# Designing a nanobody against a Klebsiella DUF4123 protein

The target is a DUF4123 domain-containing protein from Klebsiella michiganensis. Its site combines hydrophobic side chains on helices and strands with loops carrying polar and charged groups.

Target sequence: MDSESFYDINEKITNAAFEKNGQCFLLIDASLEQYQSELFLPDILREYKSYPVIFHQRELQSVVPLYLFPLSTFSERDGQLFKNSIYHSLNELKTEKLDSGEGRSVCAWISTDLTGEQLAEQVALSTVQSIQSVGDILLRYYDPSVFGLLMPILDKWQKQQLLSNVNTWSYIDGDGIAQIVNGDGECKKN

Starting nanobody (VHH): QVQLQESGGGLVQAGGSLRLSCKASGILVDKYIMTWYRQAPGKERELVALILNPDFSATVDSVKGRFTISRDNVQNTVYLEMNNLKPEDTAVYYCNARRYGSALQYWGQGTQVTVSS

Modelled complex:
Amino acid sequence: MDSESFYDINEKITNAAFEKNGQCFLLIDASLEQYQSELFLPDILREYKSYPVIFHQRELQSVVPLYLFPLSTFSERDGQLFKNSIYHSLNELKTEKLDSGEGRSVCAWISTDLTGEQLAEQVALSTVQSIQSVGDILLRYYDPSVFGLLMPILDKWQKQQLLSNVNTWSYIDGDGIAQIVNGDGECKKN
Amino acid sequence: QVQLQESGGGLVQAGGSLRLSCKASGILVDKYIMTWYRQAPGKERELVALILNPDFSATVDSVKGRFTISRDNVQNTVYLEMNNLKPEDTAVYYCNARRYGSALQYWGQGTQVTVSS
């Protein structure tokens, strides 16, 4: 089981996430333990434009606090946040954080032609699945551990519905390996 | 202390059926991502099926329509019902539990399934 160096991970995700127009969205899950180091989520929410994911089901809003941060390669400040998010994602995999029950706040770096508002709506729609005999259920597909399990198991049509209007979905898996998935659900080669 | 104990494996003829069980202690199966993996001799361990909380389940294409994963929260047990078994299904089957938002996971010791032609 191989892990990748920070520089290899940064290069892979940079190439995929900023592929179109030098812009991506960083998806953060704020429901887990507060993070005080490289991301310092309260400062980031105050200092950076974000798009909260809004659910039609009001009861989900307090338990699924997701935020999308638009990042541009033409902004030095955004570039720093991008690098810090990769470092923070890798830091979340450290054994002491896993043992304490702390989870992963950094979910993905997303390339899309959508606006932040439109992407936030798409993420909300993908997170809630309707099952006829059960009703609406919460599918945490954005969670890196769930996403990695879903991709090999869903068919191509199902993956395209989850990733509707996504050019690439980049994430760091539980082994610290950068994974790049295009909008039809196929894993991209680097 | 978390433990996952698989059972229900054995020798079966092609076309036959088995039901695997994964009884958990130290965790509640409805609070975890529960999965079945298998590993054939000389091959990498591969995902077979998953069940999420709430009850969302799926299987890989190679076993779709033949295998069903289910969960019994009262017995704290996850099942893999395997029908129309084929020789290529021969493997050690492992139960896995993974907590949402975490890379921390637990493995069972595995149960052998052998499908004779």

Every structure and every verdict on binding here comes from computation, not experiment. Numbering is sequential along each chain, with no antibody scheme. Each candidate changes the incumbent, the best binder so far, and is compared with it.

## The binding loops: CDR1, CDR2 and CDR3

Q: Does Phe56Tyr + Ser57Asn + Leu104Arg make the association less stable?

A: No, it is predicted to become more stable, and this candidate becomes the incumbent. In CDR3, Leu104 only grazes target Leu98, whereas arginine forms a salt bridge with target Asp99. In CDR2, Tyr56 keeps phenylalanine's packing against target Ile137, Leu139 and Leu150, and position 57 makes no lasting contact either way. The salt bridge plausibly helps, though it is not tested alone.

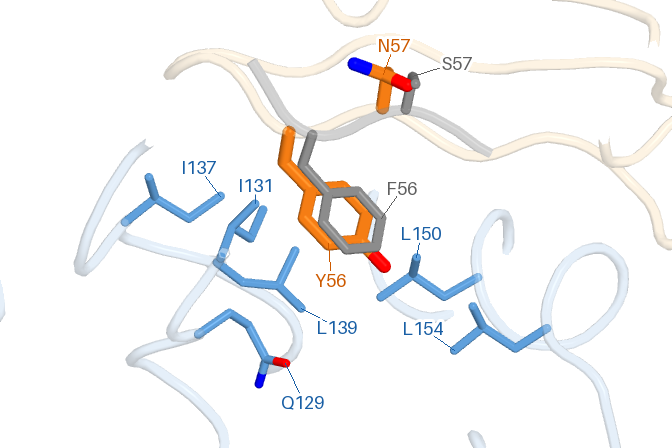
Phe56Tyr + Ser57Asn near target Ile137, Leu139 and Leu150, with old side chains gray, new ones orange and target residues blue. Each close-up shows one of several predicted models, with close polar atoms joined by dashes; the text follows the consensus of the predictions, so the two can differ.

Q: Does Ile33Phe + Asp55Glu give the target a stronger partner?

A: No, a far weaker one is predicted. Binder Ile33 brushes target Ser145, Val146 and Leu149, while Asp55 has no steady partner. The candidate cannot be placed reliably, so crowding by the larger ring is only a guess.

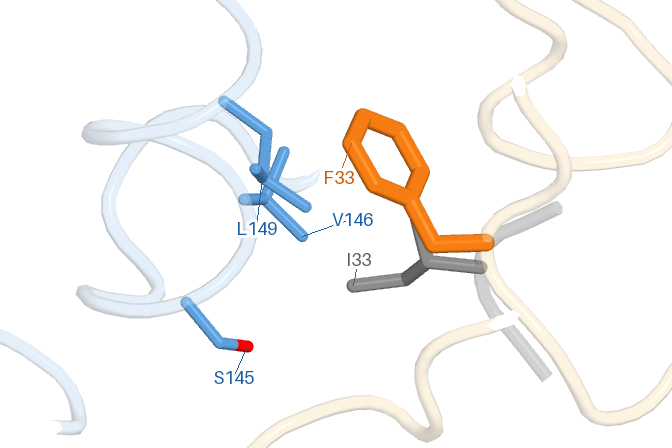
Ile33Phe beside target Ser145, Val146 and Leu149.

Q: Suppose Ala58Gly were present. Would the nanobody be a poorer binder?

A: Yes, a much poorer one in the model. Binder Ala58 rests against target Ile153, and with glycine no convincing complex emerges. Losing the methyl group or loosening the backbone may be costly in this particular version of CDR2.

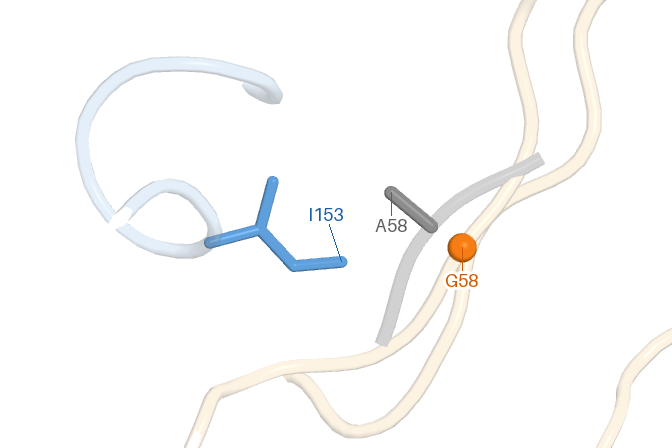
Ala58Gly, overlaid on the earlier pose, beside target Ile153.

Q: Does Arg99Ile + Ser102Trp destabilize the association?

A: Yes, predicted stability falls sharply. Binder Arg99 skims target Gly101 and Ser145, and the backbone of binder Ser102 hydrogen-bonds to that same serine. Two hydrophobic replacements may suit these polar surroundings badly, but there is no dependable structure to confirm it.

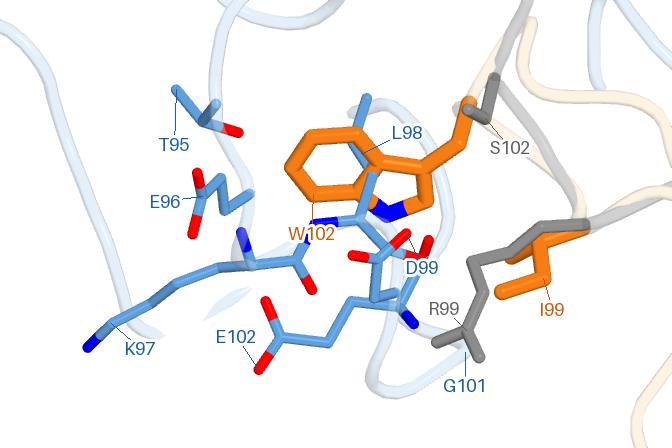
Arg99Ile + Ser102Trp, overlaid on the earlier pose, near target Leu98, Asp99 and Gly101.

Q: Could Gly101Arg give the target a stronger partner than the incumbent?

A: Yes, a far stronger one is predicted, and the change is kept. The binder's glycine offers a backbone hydrogen bond to target Asp143. Arginine retains it, hydrogen-bonds to target Ser31, lies against target Leu32 and Asp143, and pairs backbone to backbone with target Arg104. Binder Ile33 also settles onto target Val146. The long side chain with its polar tip probably reaches a surface that glycine leaves unused.

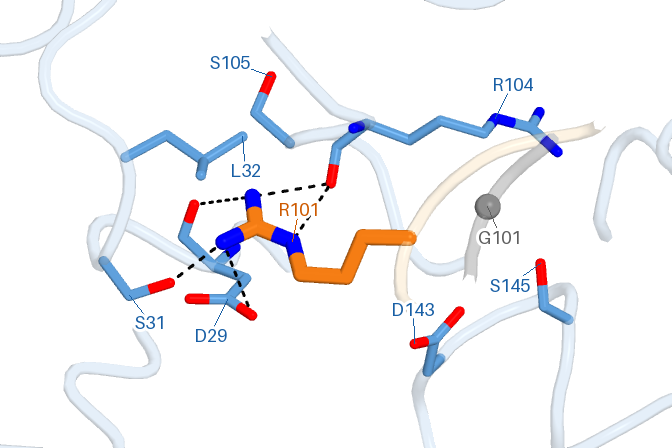
Gly101Arg among target Ser31, Leu32, Arg104 and Asp143.

## The aromatic contacts and their neighbours

Q: With Tyr56Trp + Tyr100Trp, would the nanobody bind more poorly?

A: Yes, it is expected to bind far more poorly. Binder Tyr56 lies against target Ile137, Leu139 and Leu150, and binder Tyr100 against target Arg140 and Val146. No trustworthy pose is found with the tryptophans, perhaps because one or both are too bulky.

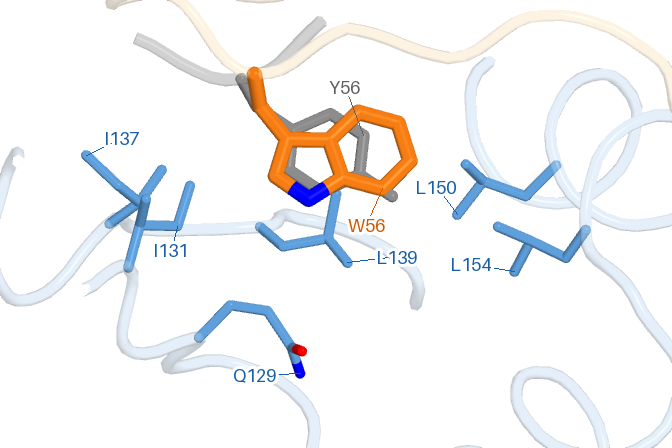
Tyr56Trp near target Ile137, Leu139 and Leu150.

Q: Does Thr35Ala + Leu52Asn + Asp55Asn make the complex less stable?

A: Yes, much less stable by prediction. Binder Thr35 contacts target Leu149, Leu52 grazes target Leu139 and Val146, and Asp55 skims target Ile131, Val134 and Ile137. Less nonpolar surface at positions 35 and 52 could matter, but the candidate's placement is too uncertain to tell.

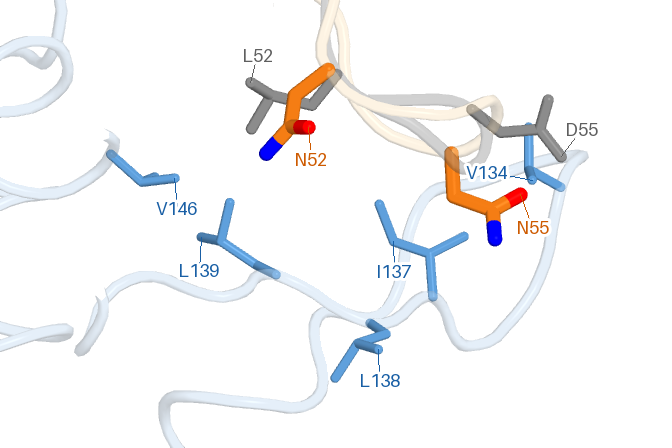
Leu52Asn + Asp55Asn, overlaid on the earlier pose, near target Val134, Ile137, Leu139 and Val146.

Q: Would Tyr56Phe + Thr59Gln + Tyr100Ser make a stronger partner?

A: No, the modelled partner is far weaker. Phe56 still finds hydrophobic neighbours, and position 59 still only brushes target Ile153. Ser100 trades the ring's packing on target Arg140 and Val146 for a hydrogen bond to target Asp143, while binder Ile33 and Arg99 lose packing too. The new bond may be poor compensation for a broad aromatic face.

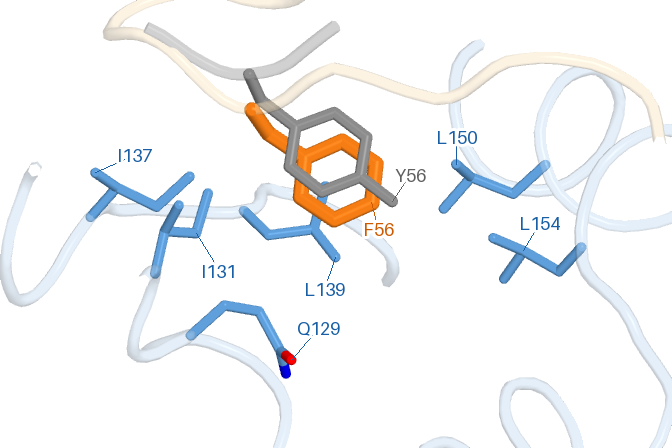
Tyr56Phe near target Ile131, Ile137, Leu139 and Leu150.

Q: Suppose the incumbent carried Ile33Asn + Ser102Trp. Would it be a poorer binder?

A: Yes, a far poorer one is predicted. Binder Ile33 sits against target Ser145 and Val146, and the Ser102 backbone bonds to target Ser145. The replacements yield no reliable pose. This second setback involving Trp102 casts suspicion on it, although neither candidate isolates it.

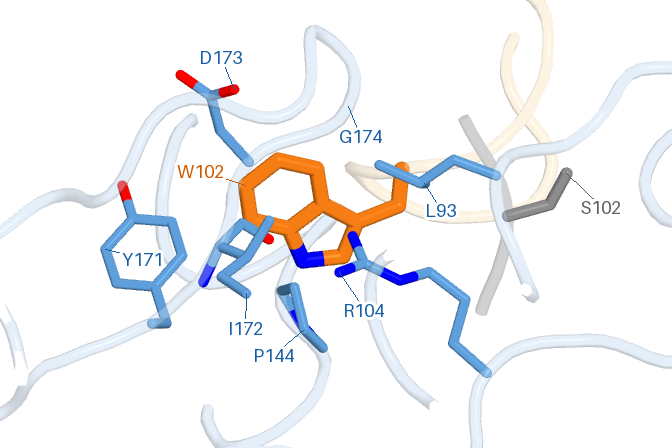
Ser102Trp, overlaid on the earlier pose, near target Leu93, Arg104 and Gly174.

## The target's isoleucines and polar loops

Q: Does Asp55Val + Ala58Gly make the association less stable?

A: No, computed stability rises, and this candidate becomes the incumbent. Val55 nestles against target Ile131 and Ile137, which aspartate hardly reaches, while Gly58 nearly lets go of target Ile153. Binder Tyr56 gains a hydrogen bond to target Gln129, and binder Leu50 takes over its contact with target Leu150. Binder Thr35 and Val60 lose packing.

Because Ala58Gly alone fares badly on an earlier incumbent, valine is the likelier source of the gain: it replaces a charge beside two hydrophobic side chains.

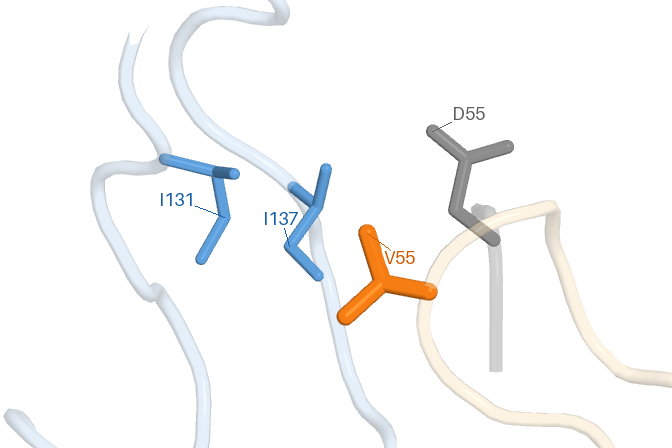
Asp55Val beside target Ile131 and Ile137, with the old binder overlaid on the new pose.

Q: Does Leu50Phe + Arg101Pro offer the target a stronger partner?

A: No, a much weaker one is expected. Phe50 keeps contact with target Leu150 and Ile153 but loses Leu149. Pro101 merely grazes target Gly103, giving up hydrogen bonds to target Ser31, Arg104 and Asp143. Proline lacks both arginine's reach and a backbone NH, which probably contributes.

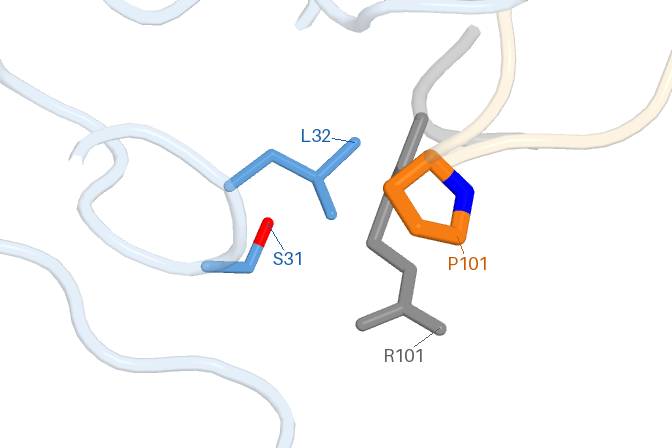
Arg101Pro near target Ser31 and Leu32, with the old binder overlaid on the new pose.

Q: Suppose Val55Asp + Tyr56Phe + Arg101Gly were present. Would binding suffer?

A: Yes, predicted binding suffers greatly. These reversions remove Val55's packing on target Ile131 and Ile137, Tyr56's bond to target Gln129 and Arg101's bond to target Ser31. Asp55 meets target Val134 instead. Both backbone bonds at position 101 survive, suggesting that they cannot substitute for the side chains.

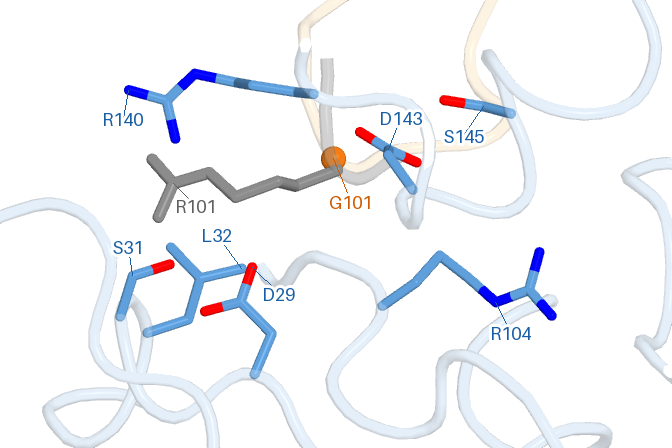
Arg101Gly among target Ser31, Leu32, Arg104 and Asp143.

Q: Does Val55Trp + Arg99Gly + Ser102Ile loosen the association?

A: Yes, the modelled association is far less stable. Trp55 covers target Ile131, Val134 and Ile137, and position 99 stays marginal. However, Ile102 leans on target Gly101 without the backbone bond to target Ser145, and binder Arg101 loses its bond to target Asp143. Disturbing CDR3 may outweigh the extra packing.

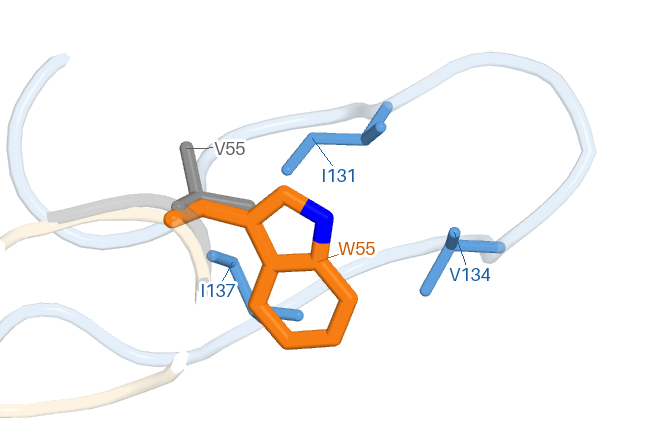
Val55Trp beside target Ile131, Val134 and Ile137.

## Around target Arg140

Q: Could Tyr100Glu + Ser102Gln + Ala103Glu make a stronger partner?

A: No, a weaker one is predicted. Glu100 keeps tyrosine's packing partners and adds a salt bridge with target Arg140. But Gln102 loses the backbone bond to target Ser145, and binder Ile33 loses its packing. Glu103, replacing a lightly engaged alanine, contacts target Leu98 while bringing negative charge near target Asp143. Repulsion and lost contacts may more than cancel the bridge.

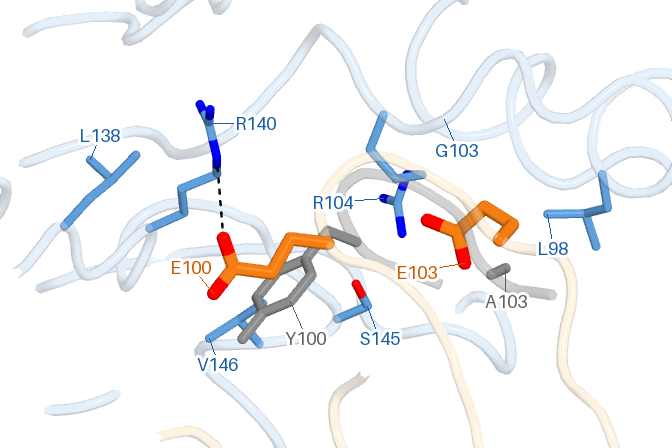
Tyr100Glu + Ala103Glu near target Leu98, Arg140 and Val146.

Q: With Val55Ala + Arg99His + Arg101Met, would this be a poorer binder?

A: Yes, far poorer according to the prediction. The nanobody shifts: Ala55 leaves the isoleucines for a backbone bond to target Gln158, and His99 has no lasting contact. Met101 rests on target Leu138 without any of arginine's hydrogen bonds, hinting that length alone is insufficient there.

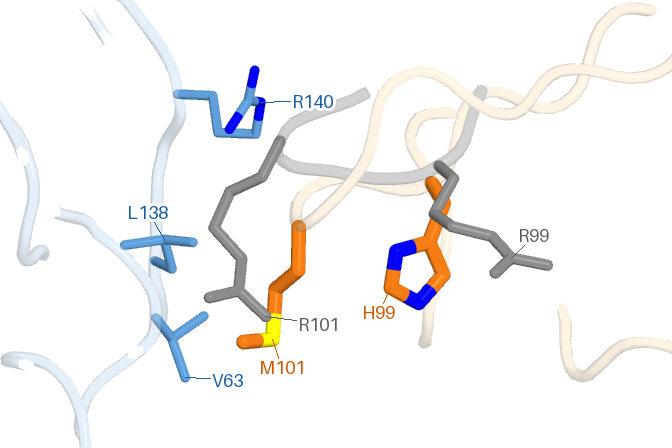
Arg99His + Arg101Met near target Val63, Leu138 and Arg140, with the old binder overlaid on the new pose.

Q: Does Gly58Asp + Thr59Ser + Tyr100Trp make the association less stable?

A: Yes, it is predicted to be much less stable. Asp58 presses on target Ile153, which glycine only brushes, and position 59 remains peripheral. Trp100 keeps tyrosine's contacts with target Arg140 and Val146, while binder Ile33 loses target Ser145. A charge against isoleucine may be unfavorable, but the contacts do not clearly explain so large a drop.

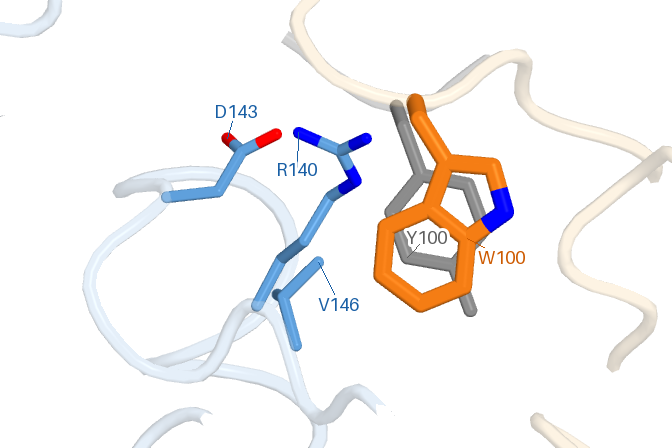
Tyr100Trp near target Arg140, Asp143 and Val146.

## The whole interface

The best design carries Asp55Val + Phe56Tyr + Ser57Asn + Ala58Gly + Gly101Arg + Leu104Arg. It has a confidently modelled interface and is predicted to bind far better than the starting nanobody.

Final sequence: QVQLQESGGGLVQAGGSLRLSCKASGILVDKYIMTWYRQAPGKERELVALILNPVYNGTVDSVKGRFTISRDNVQNTVYLEMNNLKPEDTAVYYCNARRYRSARQYWGQGTQVTVSS

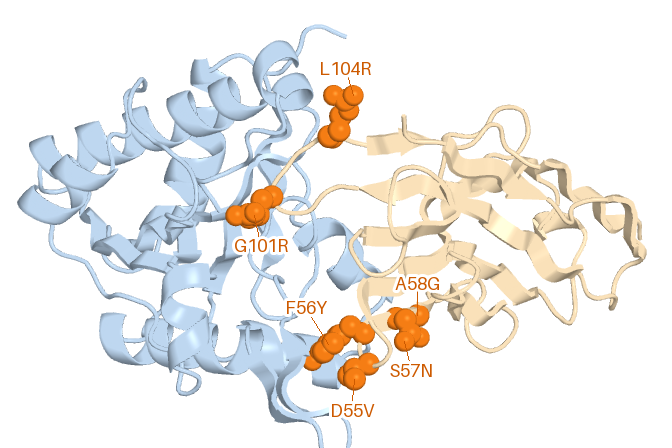
The final complex, with the target pale blue, the binder pale orange and side chains that differ from the start as orange spheres.

In CDR2, the predictions favor moderately sized hydrophobic groups: Leu50 against target Leu149, Leu150 and Ile153, and Val55 against target Ile131 and Ile137. Binder Tyr56 adds aromatic packing and a hydrogen bond to target Gln129. In CDR1, they favor keeping Ile33 against target Ser145 and Val146.

In CDR3, the clearest preference is for Arg101, whose side chain and backbone both form hydrogen bonds. Around it, the favored design has Tyr100 against target Arg140 and Val146, a small Ser102 bonding through its backbone to target Ser145, and a positive Arg104 facing target Asp99.

The predictions discourage replacing binder Arg101, Tyr100 or Ile33, enlarging position 102, and placing acidic groups beside the target's isoleucines or Asp143. These cautions come mostly from combined changes, so each is less certain than the predicted benefit of arginine over glycine at position 101.